Side-chain preferences at a nanobody interface with a DUF3253 protein

The starting design is a nanobody modelled against a DUF3253 domain-containing protein from Azohydromonas. Its CDR3 lies mainly along the target's helices, while CDR2 and part of the framework meet neighbouring loops. All structures, and the effect of every sequence change, are computed rather than measured.

Target sequence: MTPDPPPADDVACAIERALLDLLAARDASASVCPSEVARQLWPAAWREHLSDVRAVARVLAVQGRVTVTQRGRVLDPQAPWRGALRLALGGRDNRVA

Starting design: EVQLVESGGGLVQAGGSLRLSCAASGFTVSSHRMTWYRQAPGKEREWVAAINPDGSTHYADSVKGRFTISRDNSKNTVYLQMNSLKPEDTAVYYCNVALVVSLTRLNSYWGQGTQVTVSS

Here is the predicted structure of the unmutated complex.
């Protein structure tokens, strides 16, 4: 199985905006999964874009703009991610217990 | 050229403390996520602590409350203060920077590592 190509810059930008807008519309402790972002942008093809959402999320996490968690644990944005994960706004107010 | 040089490792008794330093060149530490990793013999490298550009920090559960990551921007240096050390903290500790290349790409750079050995 070959790795997915990186998304085009306009696709990545749309994902960044959609993710940050979804998080901004919720309270500070709220989170979203990658499928929520993909479904907003591509309702009929969202599964094909999950890797694109994760790639953007990884860069945002390295920048400190989002926090990635799985089962309540903060994940390393530079490690492989396996399974379902949650995305929240970064910073001290978005800590995951 | 990006370079990271770790120092401050050594042998310490359980319950003791060490402070690791990571001197950086080729980039400004305050502008990037800086991370400490560690690798014990026969184990996979694991994430320990990170400090983001805005100063926020995150820790692995195994070190929360005992380790503190910090930085001194005037010296372009990141630190890991390790208190209440346990034998299971024995590992080579690595400093890492992730440089953002694009909205979807990162370049990652590593130091040579510094050995920490905690005796019982």

Numbering is sequential along each chain, not by an antibody scheme, and residues belong to the binder unless assigned to the target. In CDR3, A98, V100, L103 and L106 cover a largely nonpolar surface including target A12, C13, V59 and V62, while N96 and S108 hydrogen-bond to target Q78. In the framework, Y37 and W47 meet target D76, and D61 forms a salt bridge with target R73. Each mutant is made from the best design so far, called the working design, and compared with it.

If N52→S + S102→D were made, binding would probably be severely compromised. In CDR2, the shorter serine gives up most of the packing on target G64, while CDR3 position 102 only grazes target V59 either way. The binder shifts and H58 leaves target V74, although neither substitution can be blamed alone.

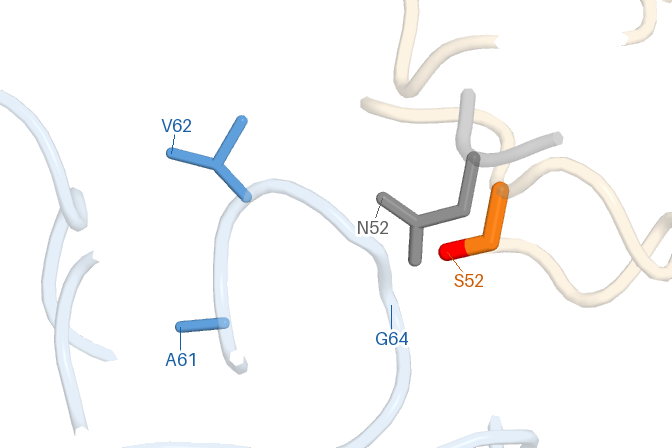
N52→S beside target A61, V62 and G64, with the old side chain gray, the new one orange and target residues blue. Only one of the repeated predictions is pictured each time, with dashes for its possible hydrogen bonds; the text follows the consensus of the predictions, so the two can differ.

Predicted binding holds steady with H58→F + L103→V, and the pair is not retained. Phenylalanine preserves the CDR2 contact with target V74, and valine keeps target A12 while exchanging C13 for V56. Both sites appear to tolerate some variation in nonpolar shape.

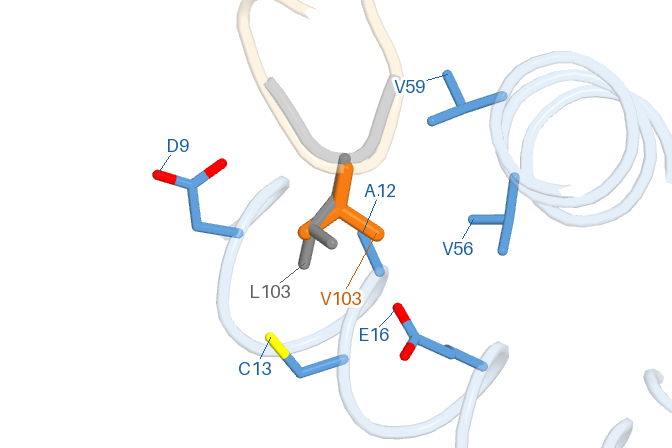
L103→V near target A12, C13 and V56.

The interface of T104→V + N107→E, both in CDR3, is likely equal to that of the working design, which stays unchanged. Valine rests against target P7 and A55 just as threonine does, suggesting that the hydroxyl is dispensable. Position 107 has no consistent partner in either form.

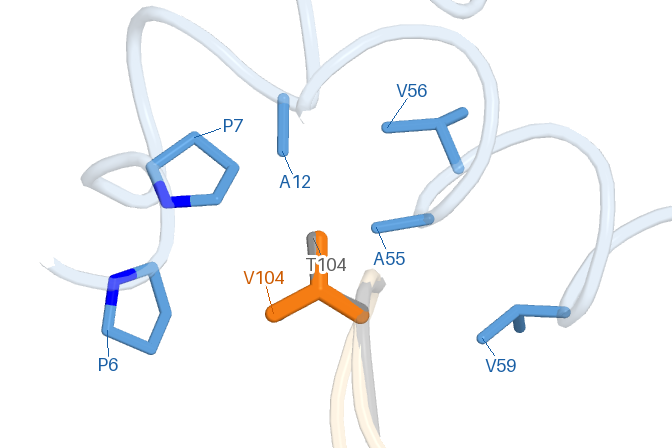
T104→V near target P7 and A55.

The N96→Y mutant is predicted to bind far less strongly than the working design. Asparagine hydrogen-bonds to target Q78, whereas the tyrosine mutant cannot be placed reliably. The ring may be too bulky, but there are no dependable contacts to confirm this.

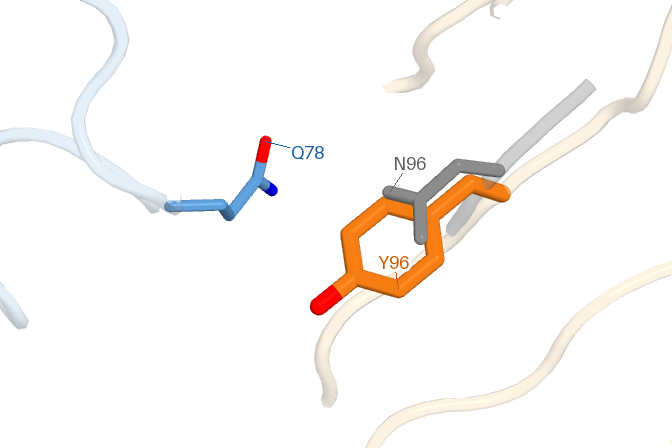
N96→Y beside target Q78.

If R33→V + G55→R were made, binding would probably suffer. In CDR1, valine keeps target V62 but trades P77 for Q63, and CDR2 position 55 remains without a stable contact. T57 gains a backbone hydrogen bond to target D93, apparently too little to offset changes that include lost packing on target G64 and A55.

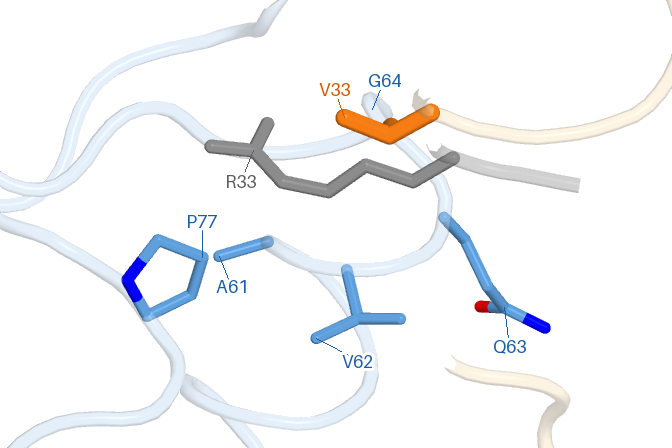
R33→V near target V62, Q63 and P77.

Predicted binding worsens with T104→F. The ring leaves threonine's site at target P7 and A55 for target A12, C13, E16, V56 and V59. The binder moves, and A98 and V100 lose packing, so the large side chain seems to be accommodated at its neighbours' expense.

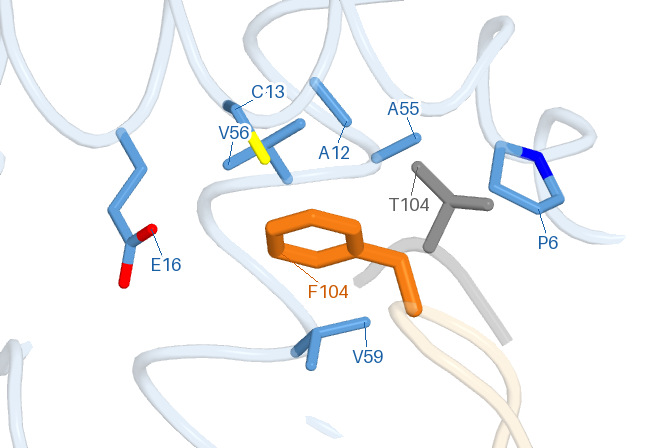
T104→F among target A12, C13, E16, V56 and V59.

The interface of R33→Q + R105→S is likely better than that of the working design, and both substitutions are carried forward. Arginine 33 lies against target V62 and P77; glutamine keeps the first contact and adds a hydrogen bond to the backbone of target A61, a partner well suited to a neutral amide. CDR3 position 105 merely brushes target V59 before and after, though this pair alone cannot apportion the gain.

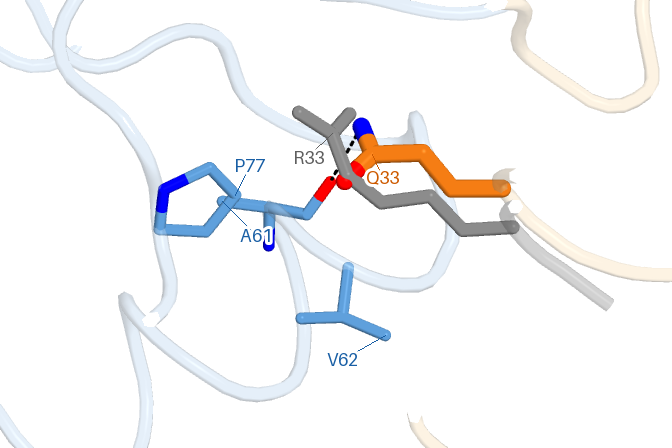
R33→Q near target A61, V62 and P77.

The V100→L + L103→I mutant is expected to bind much more weakly than the working design. Position 100 keeps target V59 but loses Q63, position 103 exchanges target C13 for D9, and A98 loses target V62. Since both substitutions preserve hydrophobicity, shape seems to matter along these helices.

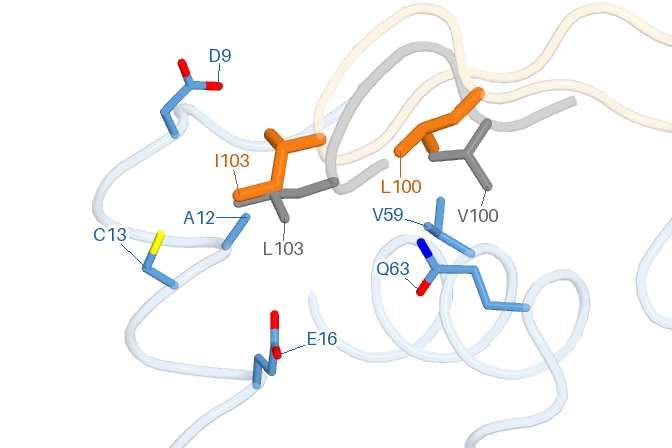
V100→L + L103→I near target D9, A12, C13, V59 and Q63.

If D54→W + H58→L were made, binding would probably improve, and this CDR2 pair joins the working design. Where aspartate touches target G91, tryptophan lies against target R65 and R92, and its backbone hydrogen-bonds to that of target D93. An indole offers a broad face for arginine side chains, which may explain the fit. Leucine adds target T67 to the existing V74 contact, and N52 gains a hydrogen bond to the backbone of target G91. Either substitution, or both, could be responsible.

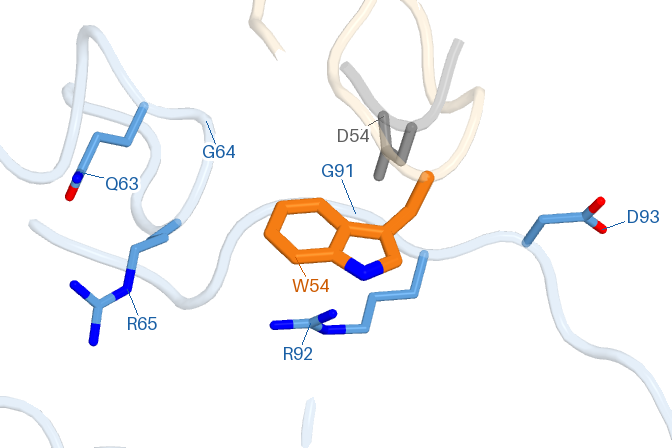
D54→W near target R65, G91, R92 and D93.

Predicted binding is essentially unchanged by the reversion S105→R, so serine stays. Both residues only skim target V59. This indifference suggests that the earlier gain from R33→Q + R105→S comes mainly from glutamine.

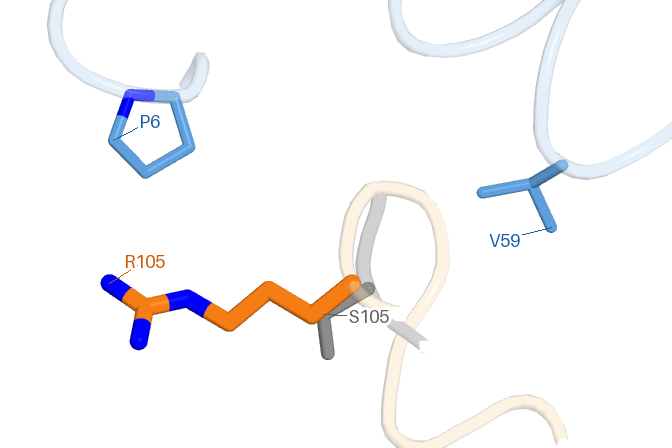
S105→R near target P6 and V59.

The interface of P53→Y + W54→V is likely far worse than that of the working design. Tyrosine, like proline, makes only glancing contact near target Q63. Valine loses all of tryptophan's contacts with target R65, R92 and D93, and the bond from N52 to target G91 disappears. This is consistent with W54 anchoring CDR2, although tyrosine may share the blame.

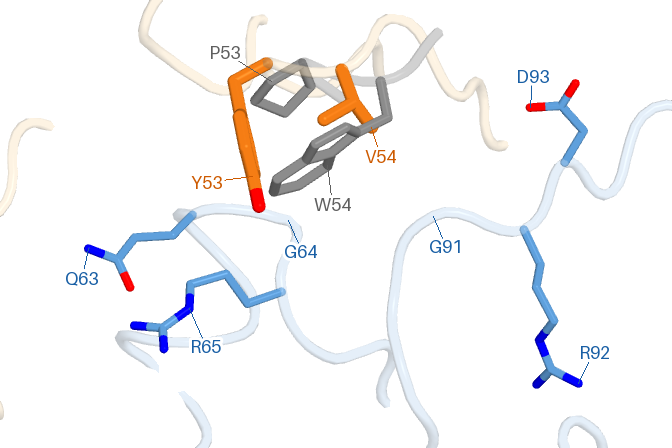
P53→Y + W54→V near target Q63, R65, R92 and D93.

The Q33→K mutant is predicted to bind far less strongly than the working design. Lysine still bonds to the backbone of target A61 and also meets target V62, so that hydrogen bond is not sufficient. CDR2 loses contacts with target G91, R92 and D93, suggesting that a longer, charged side chain here disturbs the seating of the adjacent loop.

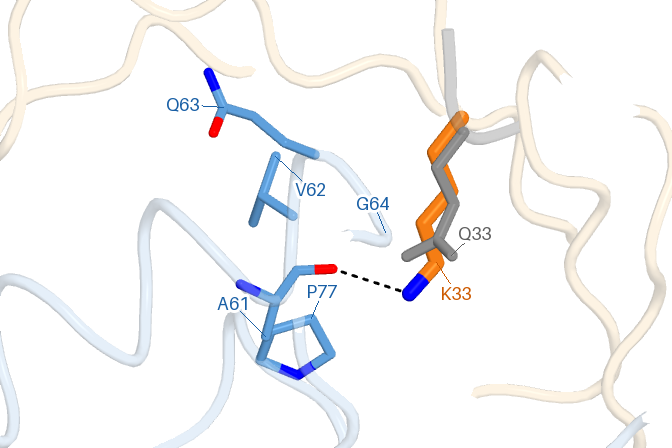
Q33→K near target A61, V62 and G64.

If N96→T + V100→R were made, binding would probably be compromised. Threonine loses the hydrogen bond to target Q78. Arginine keeps valine's packing and adds a salt bridge to target E16 and a hydrogen bond to target Q63, but approaches the positive charge of target R65. Repulsion, the lost bond or both may outweigh these gains.

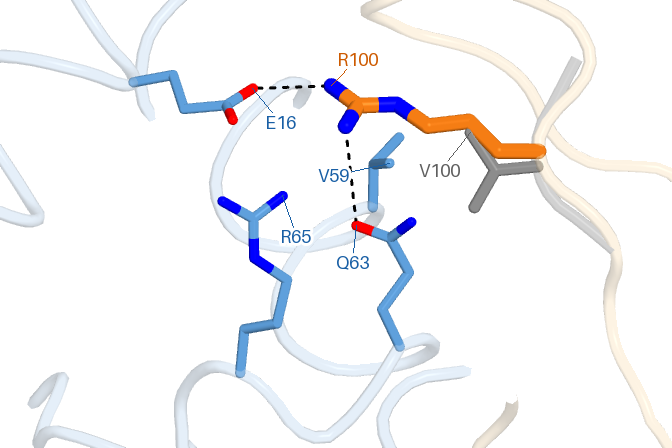
V100→R among target E16, V59, Q63 and R65.

Predicted binding declines with P53→Q. Proline scarcely reaches target Q63, whereas glutamine hydrogen-bonds to its backbone, and packing increases elsewhere. The contacts do not explain the result; proline may help by restraining the shape of CDR2.

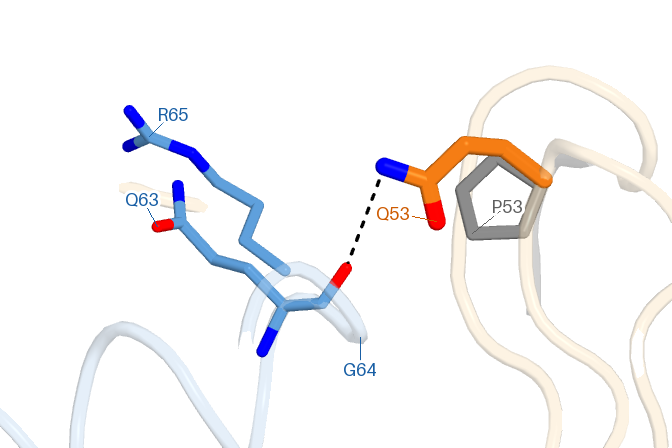
P53→Q near target Q63, G64 and R65.

The interface of Q33→L + L58→I is likely much poorer than that of the working design. Leucine 33 rests on target V62 and P77, but its side chain cannot hydrogen-bond to target A61. Isoleucine 58 keeps target V74 and loses T67. CDR2 again forfeits its bonds to target G91 and D93, so the cost may extend beyond the substituted sites.

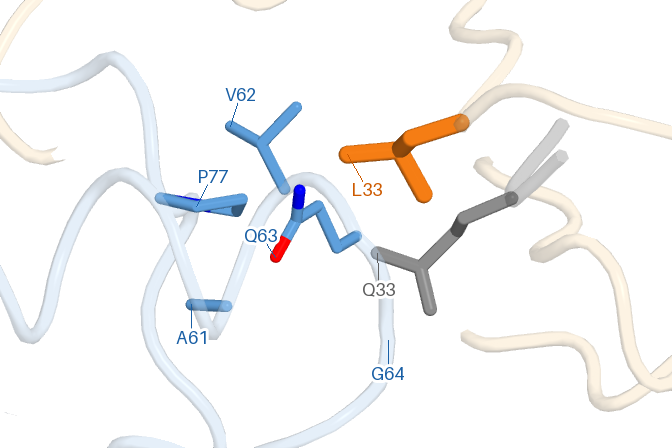
Q33→L near target A61, V62 and P77.

The L106→F mutant is predicted to bind more strongly than the working design and replaces it. Leucine at this stage packs only against target V62, while phenylalanine spans target R58, V62 and Q78. The broader ring plausibly fills space between helix and loop. Q33 and N52 also settle against target G64.

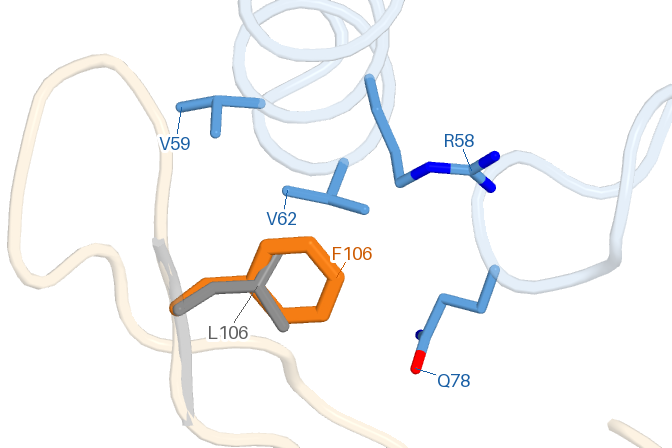
L106→F among target R58, V59, V62 and Q78.

If N96→H + S108→I were made, binding would probably weaken. Histidine preserves a hydrogen bond to target Q78, but isoleucine replaces serine's bond with packing, and F106 loses its contact there. Although Y37 gains a bond to the same glutamine, the site seems to prefer the smaller polar pair.

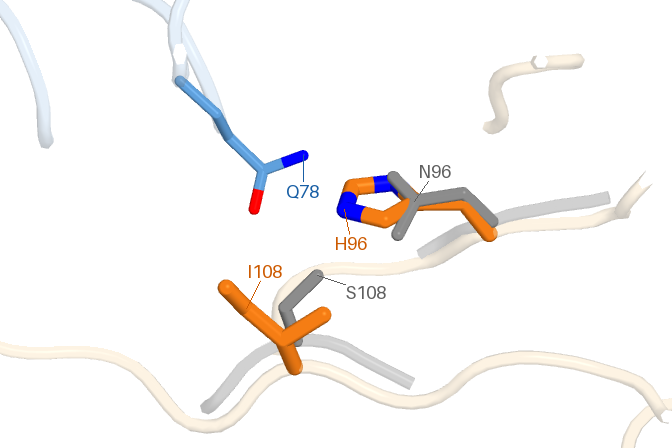
N96→H + S108→I around target Q78.

Predicted binding stays level with L103→M, and leucine is kept. Methionine maintains the packing on target A12 and C13 and also reaches target D9, with no evident benefit.

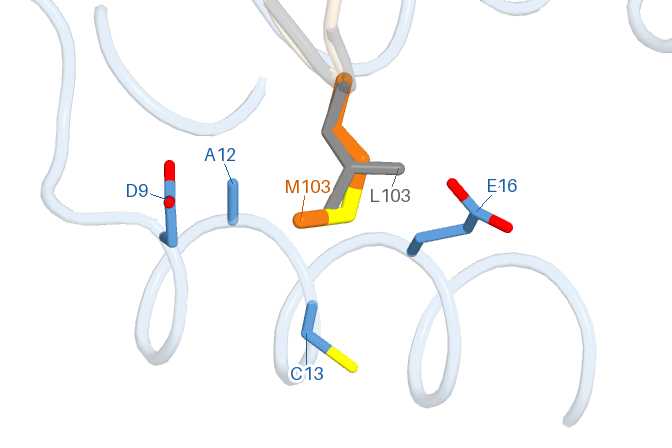
L103→M near target D9, A12 and C13.

The interface of Q33→I + L103→Q is likely far worse than that of the working design. Isoleucine touches target V62 and G64 but lacks the bond to target A61, and N52 loses its hold on target G64. Glutamine 103 trades packing on target C13 for a hydrogen bond to target E16. Either reversal of polarity could be costly.

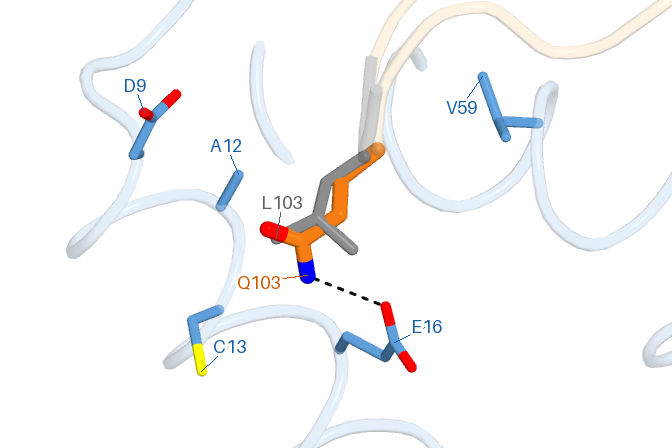
L103→Q near target A12, C13 and E16.

The best design overall carries R33→Q + D54→W + H58→L + R105→S + L106→F. Its interface is confidently modelled, and its predicted binding is far better than that of the starting design.

Final design: EVQLVESGGGLVQAGGSLRLSCAASGFTVSSHQMTWYRQAPGKEREWVAAINPWGSTLYADSVKGRFTISRDNSKNTVYLQMNSLKPEDTAVYYCNVALVVSLTSFNSYWGQGTQVTVSS

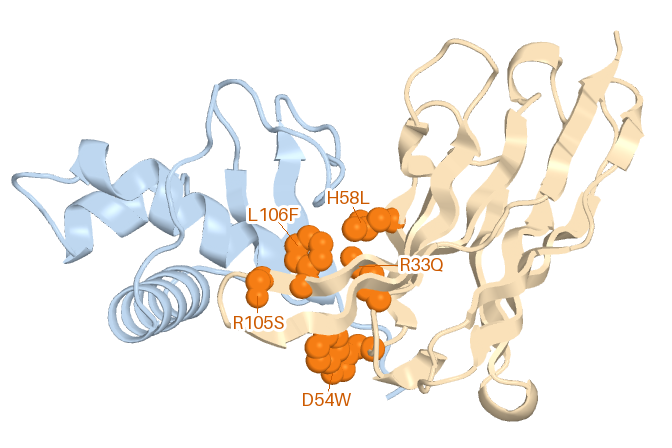
The final complex, with the target pale blue, the binder pale orange and side chains that differ from the start as orange spheres.

Against this target, the predictions favor a neutral glutamine at binder position 33, bonded to the backbone of target A61. In CDR2 they favor N52 and P53, a broad aromatic residue at 54 against target R65 and R92, and leucine at 58 over target T67 and V74, although the evidence for 52, 54 and 58 comes from paired substitutions. CDR3 fares best with valine at 100, a nonpolar chain at 103, a small residue at 104, phenylalanine at 106 and the polar pair N96 and S108 around target Q78. Positions 105 and 107 appear tolerant, while the framework contacts of Y37, W47 and D61 persist untested.

The predictions disfavor lysine at 33, glutamine at 53, tyrosine at 96 and phenylalanine at 104, and every mutant with a nonpolar residue at 33 also fares worse. More generally, they favor side chains that add contact while leaving both CDR2 and CDR3 seated, since an extra hydrogen bond or salt bridge does not by itself ensure better predicted binding.